Researcher: What surface does the binder cover on this target, the DUF433 domain-containing protein from Chloroflexota? The binder is a nanobody of 116 residues.

Target sequence: MTPTTIDAQLAQLDRTEKARVFQHLALDLVHAWPGVEKTPGIQGGDACIVRTRIPIWTLESYRRLGWNDERILTNFPTLREADLLYAWLYVDANRQEIEAALREQEAA

Starting nanobody: QLQLVESGGGLVQAGGSMRLSCAASGTIFGYEMGWHRQAPGKQRELVAKIFPKRPYYDDSVKGRFTISRDNTKNTVYLQMNSLKVEDTAVYYCAAESLQRLDEEYWGQGTQVTVSS

Modelled complex:
């Protein structure tokens, strides 16, 4: 595979597809989730958007209430479009973790 | 820049109930809301906190106190049942930002006195 072939393939990807490729590479090379961090002592160690204490499961709960990305960004003004893109990719890749967190919030 | 004002405190007999309210000057959306208390000669301690609807309680109040929030009224409540003399303290409302680390706001406090 040549650098030109890879460049052509990447140029055909939309933003979501590029972010999925980036997530895959980050996990493979450095075992990291782009835009997401688990920090001891912050929200019980739940996965949060980097720079914030906003748990991924919280954002998913609003999406399930019918909020679109624009409404979320309006109500969480320190977030950027890219933050939500990585959040939804994280949800897709970690469904069991996020479902468990949502169930725990309902039981409380 | 969020202002918090507690109300509902006062004198109550042991075994009684009391409801505290905390009115915010703006939206409490995006904040973890909580109640802390400080008894004379003691350090301020966490009583309960909540975000969005998942509560946490200190062991000393679990089962007796209930925290709730109403985002449409920008108000947080603490329902205190089965009060004990040991619950006597100044109760403070607090808001901790989920968006900006280290951003927090405190009310001026309301006195709760539980008489035997």
């Amino acid at each position: 595979m040549t650098p030109t072939t890879i460049d052509a393939q990447l140029a055909q990807l939309d933003r979501t597809e590029k972010a999925r490729v980036f997530q895959h590479l980050a996990l493979d090379l450095v075992h990291a989730w782009p835009g997401v961090e688990k920090t001891p002592g912050i929200q019980g160690g739940d996965a949060c958007i980097v720079r914030t204490r906003i748990p991924i499961w919280t954002l998913e709960s609003y999406r399930r209430l019918g909020w679109n990305d624009e409404r979320i960004l309006t109500n969480f003004p320190t977030l950027r479009e890219a933050d939500l893109l990585y959040a939804w990719l994280y949800v897709d890749a970690n469904r069991q973790e996020i479902e468990a967190a949502l169930r725990e919030q309902e039981a409380a | 820049q969020l202002q918090l004002v507690e109300s509902g405190g006062g004198l109550v007999q042991a075994g009684g109930s009391m409801r505290l309210s905390c009115a915010a000057s703006g939206t409490i959306f995006g904040y973890e809301m909580g109640w802390h208390r400080q008894a004379p000669g003691k350090q301020r301690e966490l009583v309960a906190k909540i975000f969005p609807k998942r509560p946490y309680y200190d062991d000393s109040v679990k089962g007796r106190f209930t925290i709730s929030r109403d985002n449409t009224k920008n108000t947080v409540y603490l329902q205190m049942n089965s009060l004990k003399v040991e619950d006597t303290a100044v109760y403070y409302c607090a808001a901790e930002s989920l968006q900006r680390l280290d951003e927090e706001y405190w009310g001026q406090g309301t006195q709760v006195t539980v008489s035997s």

Modeller: The site spans helices and loops. The target's W57, Y62, W67 and F76 offer aromatic surface, I54, P55 and P77 add nonpolar patches, and Q43, D46, R53, T58, T78 and Q105 supply polar or charged groups. Numbering is sequential along each chain and follows no antibody scheme. All structures and outcomes here are computed, so experiments might show something different.

Researcher: What does L98A do in the binder's CDR3?

Modeller: It ranks higher than the start and becomes the best design so far. The starting nanobody has no reliable placement, whereas A98 rests against target R53 and the two backbones share a hydrogen bond. A small side chain probably lets the main chains approach each other.

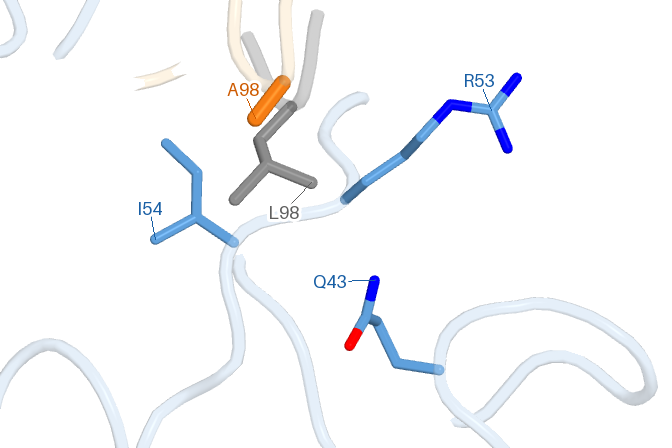
L98A is shown near target Q43, R53 and I54, with the old side chain gray, the new one orange and target residues blue. Only one of the repeated predictions is pictured each time, with dashes for its possible hydrogen bonds; the text counts only contacts that most of the models share.

Researcher: Building on that, how about F29L/R54N, in CDR1 and CDR2?

Modeller: The candidate ranks far lower, and the model cannot place it with confidence. Beforehand, binder F29 nestles among target Y62, W67, N75 and F76, while binder R54 lies on target W57 and forms salt bridges with D46 and E104. The altered shape at 29, the shorter neutral side chain at 54 or both could be responsible.

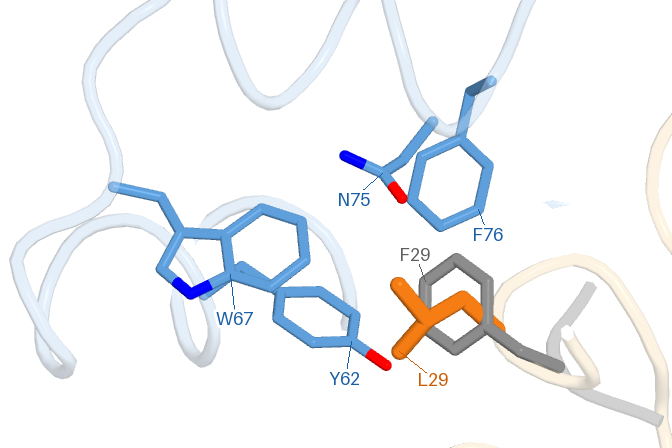
F29L is shown with target Y62, W67, N75 and F76.

Researcher: And R54Y alone?

Modeller: It is much less likely to bind, by the model, and has no dependable pose. Tyrosine gives up arginine's salt bridges, and although it could in principle stack on target W57, its broad, rigid ring may fit poorly here.

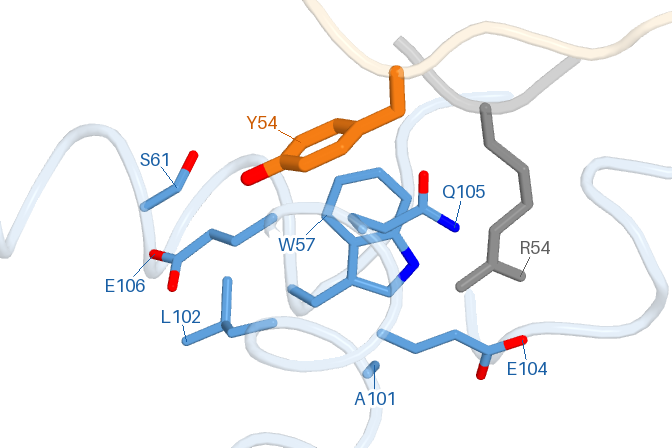
R54Y appears beside target W57, S61, E104 and Q105.

Researcher: What about L101Y in CDR3?

Modeller: That underperforms in silico. Binder L101 sits against the target loop of R51, T52 and R53, and with tyrosine the placement becomes uncertain. The larger ring may be hard to accommodate along that loop.

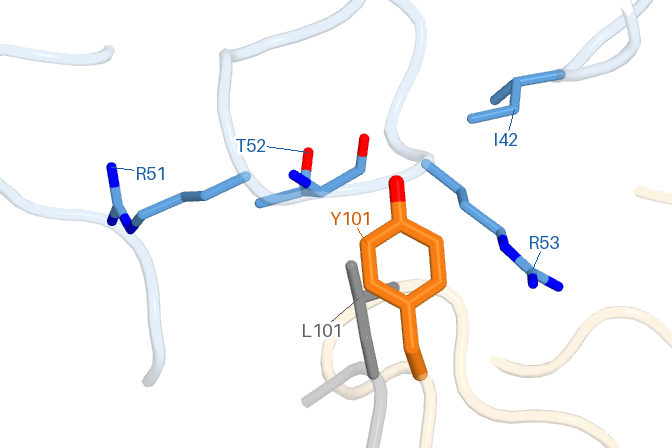
L101Y is drawn with target I42, R51, T52 and R53.

Researcher: How does R54P fare?

Modeller: It ranks far lower, with no trustworthy placement. Proline cannot reach the target's acidic groups as arginine does, and it also restricts the backbone, so a distorted CDR2 is one possible cause.

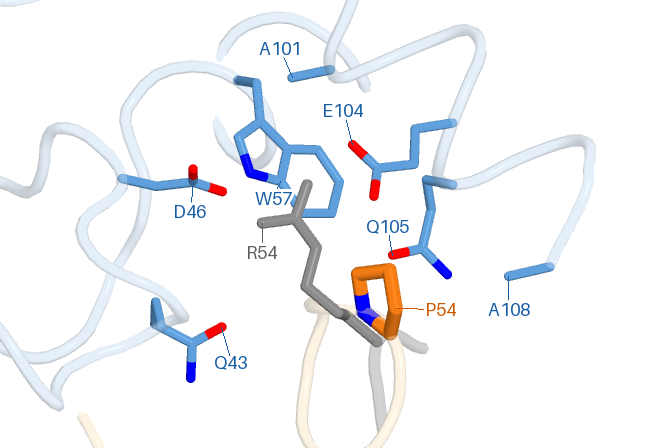
R54P is laid onto the earlier design's pose near target D46, W57 and E104.

Researcher: What happens with F51E/K53V/R100N, spanning CDR2 and CDR3?

Modeller: This candidate is predicted to bind much more weakly. Beforehand, binder F51 touches target P55, K53 touches target Q105, and R100 touches target T78. Afterwards no clear pose remains. Putting a carboxylate against nonpolar proline looks costly, but the effects of the three changes cannot be separated.

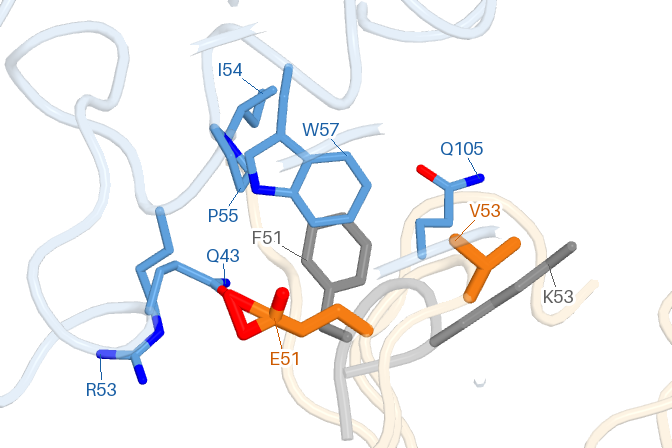
F51E and K53V are shown with target Q43, P55, W57 and Q105.

Researcher: And F29V/F51G?

Modeller: The modelled interface deteriorates sharply, leaving no settled arrangement. The binder gives up one ring facing the target's aromatic cluster around F76 and another facing target P55. Valine, glycine or both may leave too little surface to cover those patches.

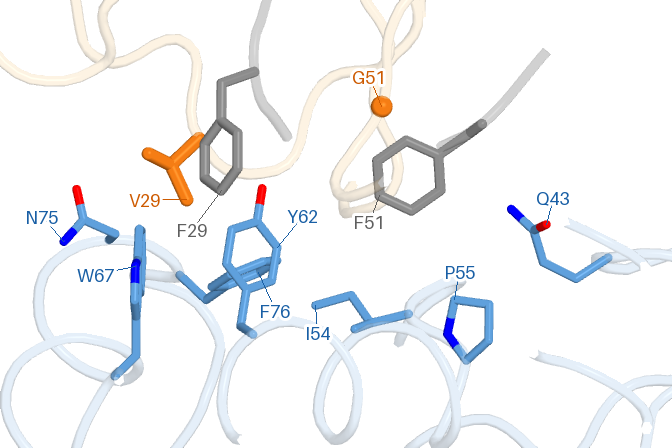
F29V/F51G appears with target P55, Y62, W67 and F76.

Researcher: How does Q99F/R100Y do in CDR3?

Modeller: It ranks about the same, so the best design so far still carries only L98A. Binder Q99 touches target F76 and T78 and hydrogen bonds to T78 through both its side chain and its backbone. F99 keeps only the bond from its backbone but lies against target I54, F76 and P77, while Y100 touches target T78 as arginine does. Elsewhere, binder E96 gains a salt bridge to target R53, binder F29 leaves target W67, and binder E32 loses a hydrogen bond to target Q43. The gains and losses seem to cancel.

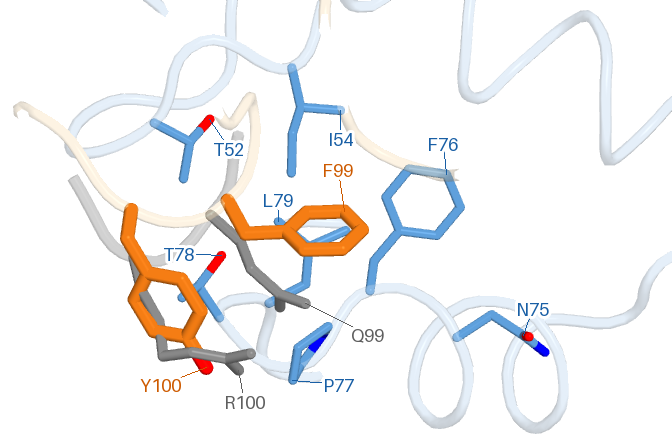
Q99F/R100Y is shown with target I54, F76, P77 and T78.

Researcher: What does F51I do by itself?

Modeller: It ranks far lower, and its position on the target is unresolved. Isoleucine is nonpolar like phenylalanine, so hydrophobicity alone seems insufficient beside target P55. A flat ring may suit the proline better than a branched chain.

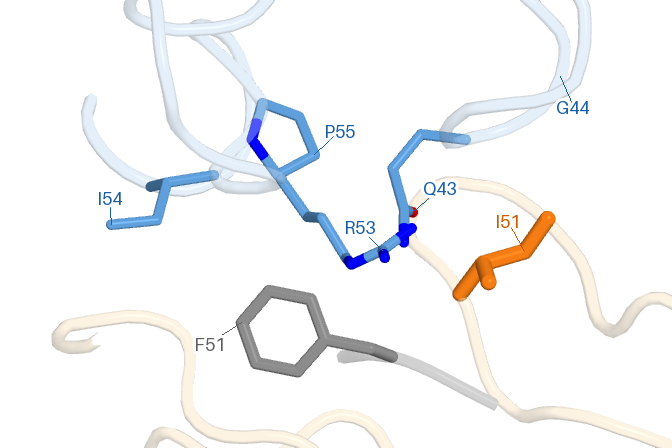
F51I is overlaid on the earlier design's pose beside target Q43, I54 and P55.

Researcher: And methionine there, F51M?

Modeller: It too underperforms badly in silico, without a convincing pose. Even a flexible, unbranched chain fails to replace phenylalanine, which strengthens the inference that target P55 favors an aromatic face.

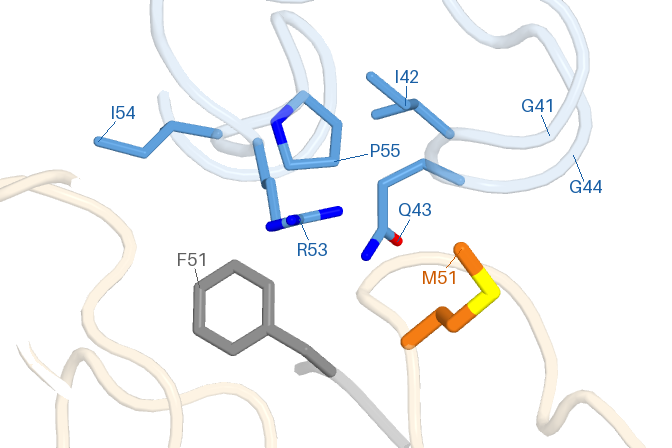
F51M is laid onto the earlier design's pose near target Q43, G44 and P55.

Researcher: How about F51H/A98P/L101V?

Modeller: By the model, this candidate is far less likely to bind, and it cannot be placed reliably. Histidine offers target P55 a smaller, more polar ring. Proline removes the backbone NH from the residue that pairs with target R53, and valine shortens the reach toward the same target loop. Any of these might contribute.

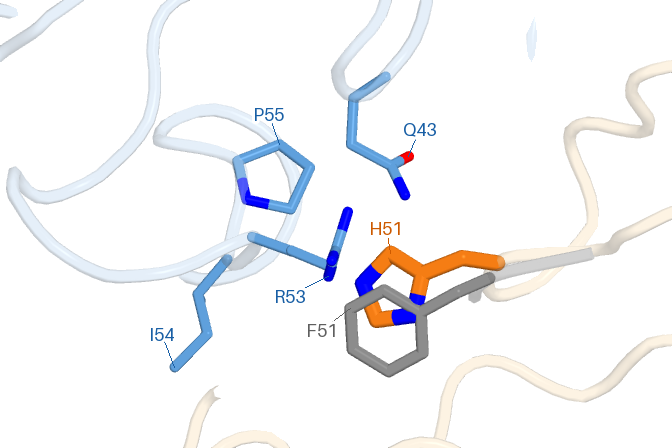
F51H is superimposed on the earlier design's pose with target Q43, R53, I54 and P55.

Researcher: What comes of G30A/F51W/P52Q, across CDR1 and CDR2?

Modeller: The modelled interface improves greatly, and these changes join L98A in the best design so far. Binder W51 keeps target P55, extends to Q43, W57 and T58, and hydrogen bonds to T58. Binder Q52 retains proline's contacts with target W57 and T58 and adds a hydrogen bond to Y62. Binder A30 has no consistent partner, whereas glycine grazes target F76.

Elsewhere, binder E96 gains a salt bridge to target R53, and binder E32 loses a hydrogen bond to target Q43. The broader ring and new hydrogen bonds plausibly explain the gain, though no change is isolated.

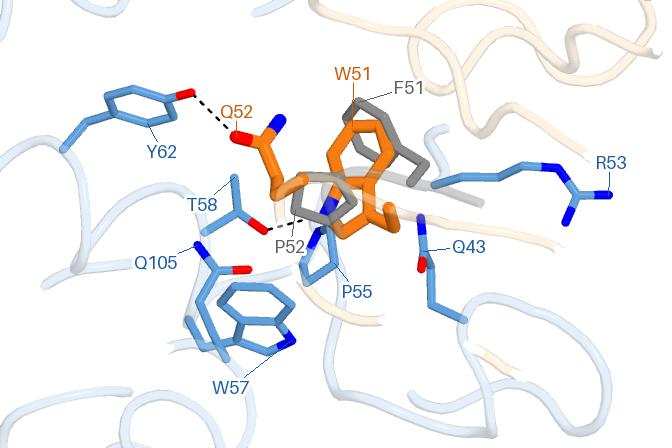
F51W and P52Q are shown with target Q43, P55, W57, T58 and Y62.

Researcher: From there, what does E32Q/L101P do, in CDR1 and CDR3?

Modeller: It performs about equally in silico and is not carried forward. Binder residue 32 only brushes target Q43, charged or not. P101 keeps target T52 and R53 but loses R51, and binder E96 no longer presses against target R53. Those lost contacts appear to matter little here.

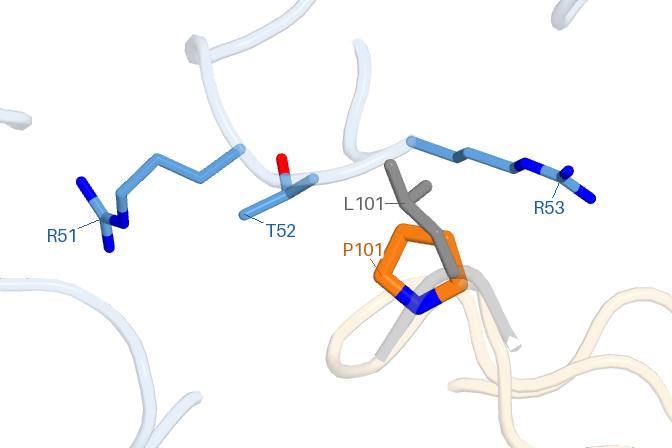
L101P is drawn beside target R51, T52 and R53.

Researcher: And E32Q/A98Y?

Modeller: Predicted binding is much weaker, and no credible pose emerges. Since E32Q is tolerated in the previous candidate, suspicion falls on tyrosine, which may crowd the backbone pairing with target R53. That would also fit alanine outperforming the original leucine.

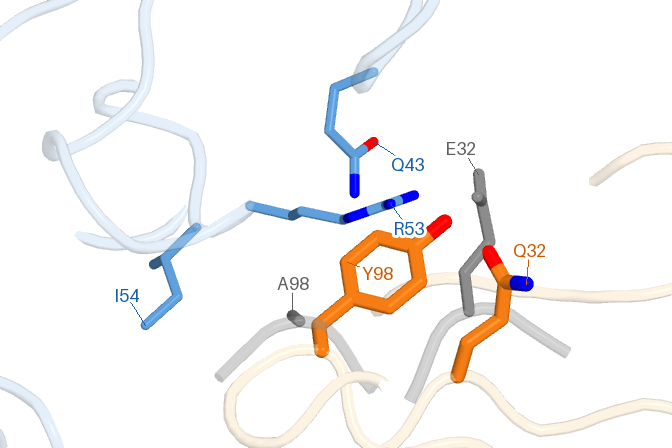
E32Q/A98Y appears with target Q43, R53 and I54.

Researcher: What about Q52L/R54N in CDR2?

Modeller: It ranks far lower, with the binder's placement in doubt. Leucine cannot make glutamine's hydrogen bond to target Y62. Binder R54 has a salt bridge to target D46, contact with W57 and a backbone hydrogen bond to Q105, and asparagine offers less nonpolar surface and no charge. R54N appears in two poor candidates, but its own share is unknown.

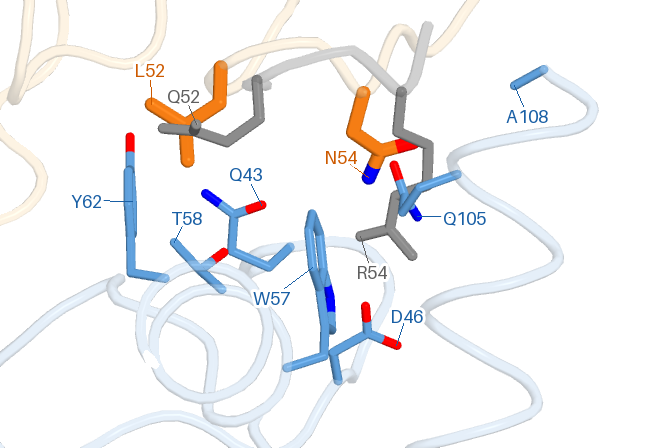
Q52L/R54N is shown with target D46, W57, T58, Y62 and Q105.

Researcher: How does Q52P/K53R compare?

Modeller: It underperforms by a wide margin in silico. The restored proline still meets target W57 and T58 but loses Y62, and the new arginine fails to keep lysine's contact and backbone hydrogen bond with target Q105. Binder W51 also trades target Q43, W57 and its T58 hydrogen bond for I54 and F76. This suggests that the tryptophan's fit depends on its CDR2 neighbors.

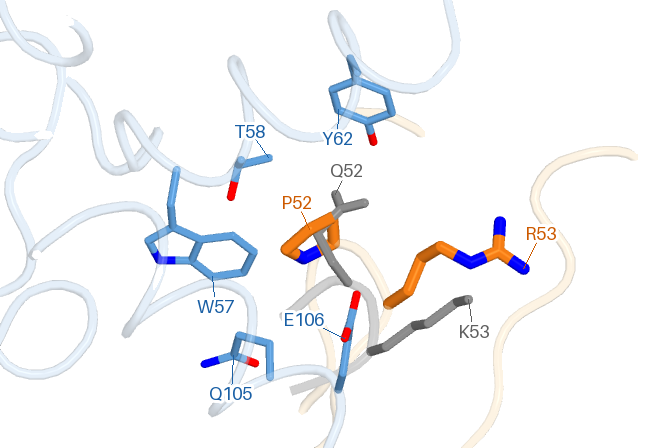
Q52P/K53R is drawn with target W57, T58, Y62 and Q105.

Researcher: And E32D/R54W?

Modeller: This one ranks lower. Binder W54 lies against target W57 and Q105 without the D46 salt bridge, and D32 loses a faint touch on target Q43. Nearby, binder W51 leaves target Q43, Q52 leaves target T58, and K53 loses its backbone hydrogen bond to target Q105. The bulky ring may displace CDR2, although E32D could contribute.

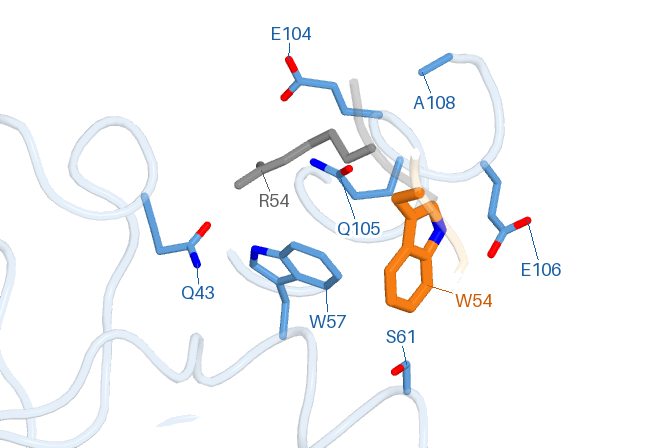
R54W appears near target Q43, W57, E104 and Q105.

Researcher: What happens with F29I/Q99D, in CDR1 and CDR3?

Modeller: It is predicted to bind much more tightly and becomes the best design so far. Binder I29 meets the same target residues as phenylalanine, so that cluster does not seem to require a ring. D99 keeps glutamine's contacts with target F76, P77 and T78, including hydrogen bonds to T78's side chain and backbone. It adds target I54 and a hydrogen bond from its own backbone to T78. Binder framework residue N71 also gains a hydrogen bond to target Y62. Shorter side chains may allow closer seating, but neither change can take the credit alone.

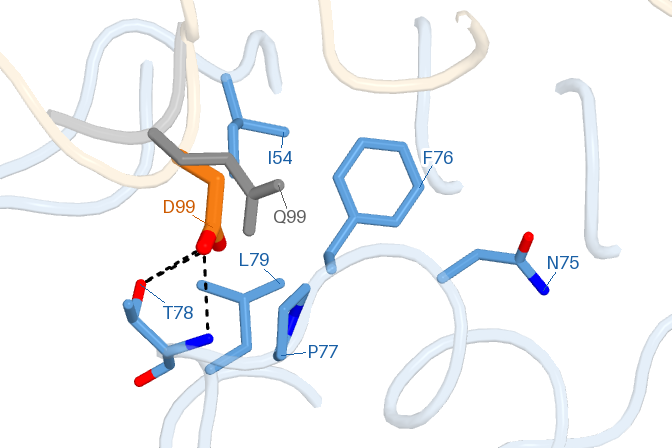
Q99D is shown with target I54, F76, P77 and T78.

Researcher: On that design, what does R54V do?

Modeller: It ranks about level and is not kept. Binder V54 stays against target W57 and touches Q105, giving up arginine's salt bridge to D46 and hydrogen bond to Q43. Binder K53 also loses its backbone hydrogen bond to target Q105. The charge therefore looks dispensable, at least in this design, and the earlier setbacks at 54 may owe more to shape or to the surrounding sequence.

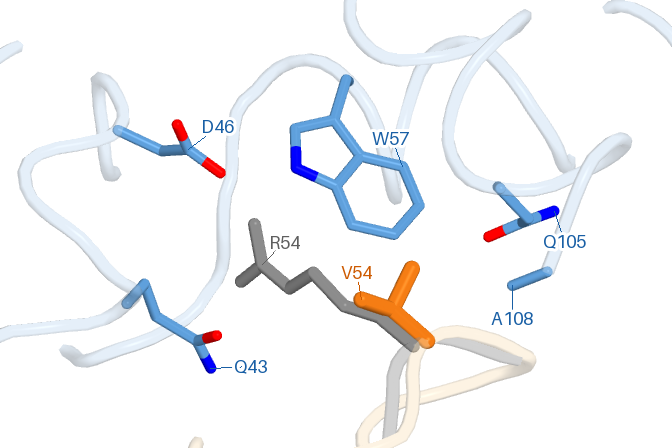
R54V is drawn with target Q43, D46, W57 and Q105.

Researcher: Which design is best overall?

Modeller: The one carrying F29I/G30A/F51W/P52Q/L98A/Q99D. It ranks far higher than the start, and its interface is predicted with confidence.

Final nanobody: QLQLVESGGGLVQAGGSMRLSCAASGTIIAYEMGWHRQAPGKQRELVAKIWQKRPYYDDSVKGRFTISRDNTKNTVYLQMNSLKVEDTAVYYCAAESADRLDEEYWGQGTQVTVSS

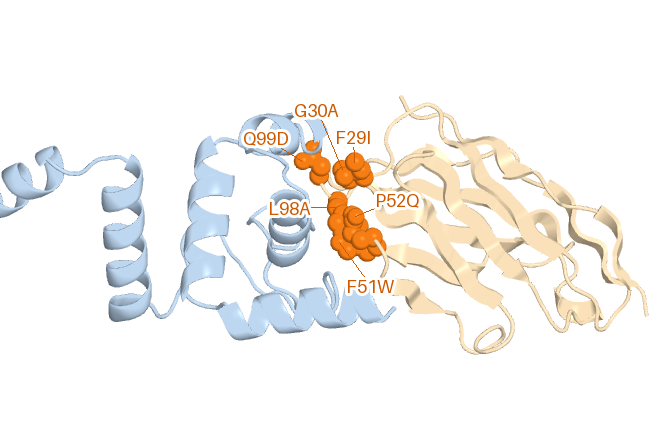
The whole final complex is shown with the target pale blue, the binder pale orange and the side chains that differ from the start as orange spheres.

Researcher: What does this target want from a binder?

Modeller: In CDR2, the predictions favor a broad aromatic ring at 51 over target P55, best seen with tryptophan alongside glutamine at 52, the pair hydrogen bonding to target T58 and Y62. Lysine at 53 meets target Q105, and either arginine or valine at 54 can cover target W57. In CDR1, they favor a sizeable nonpolar residue at 29, isoleucine or phenylalanine, against target Y62, W67 and F76. In CDR3, they favor a small residue at 98 for backbone pairing with target R53, and a short hydrogen bond acceptor at 99 facing target T78, though aspartate's advantage appears only together with F29I.

By the model, the things to avoid are bulk at 98, nonaromatic side chains at 51, proline or large rings at 54, and tyrosine at 101. Candidates that replace binder Q52 also rank far lower, although each carries a second change.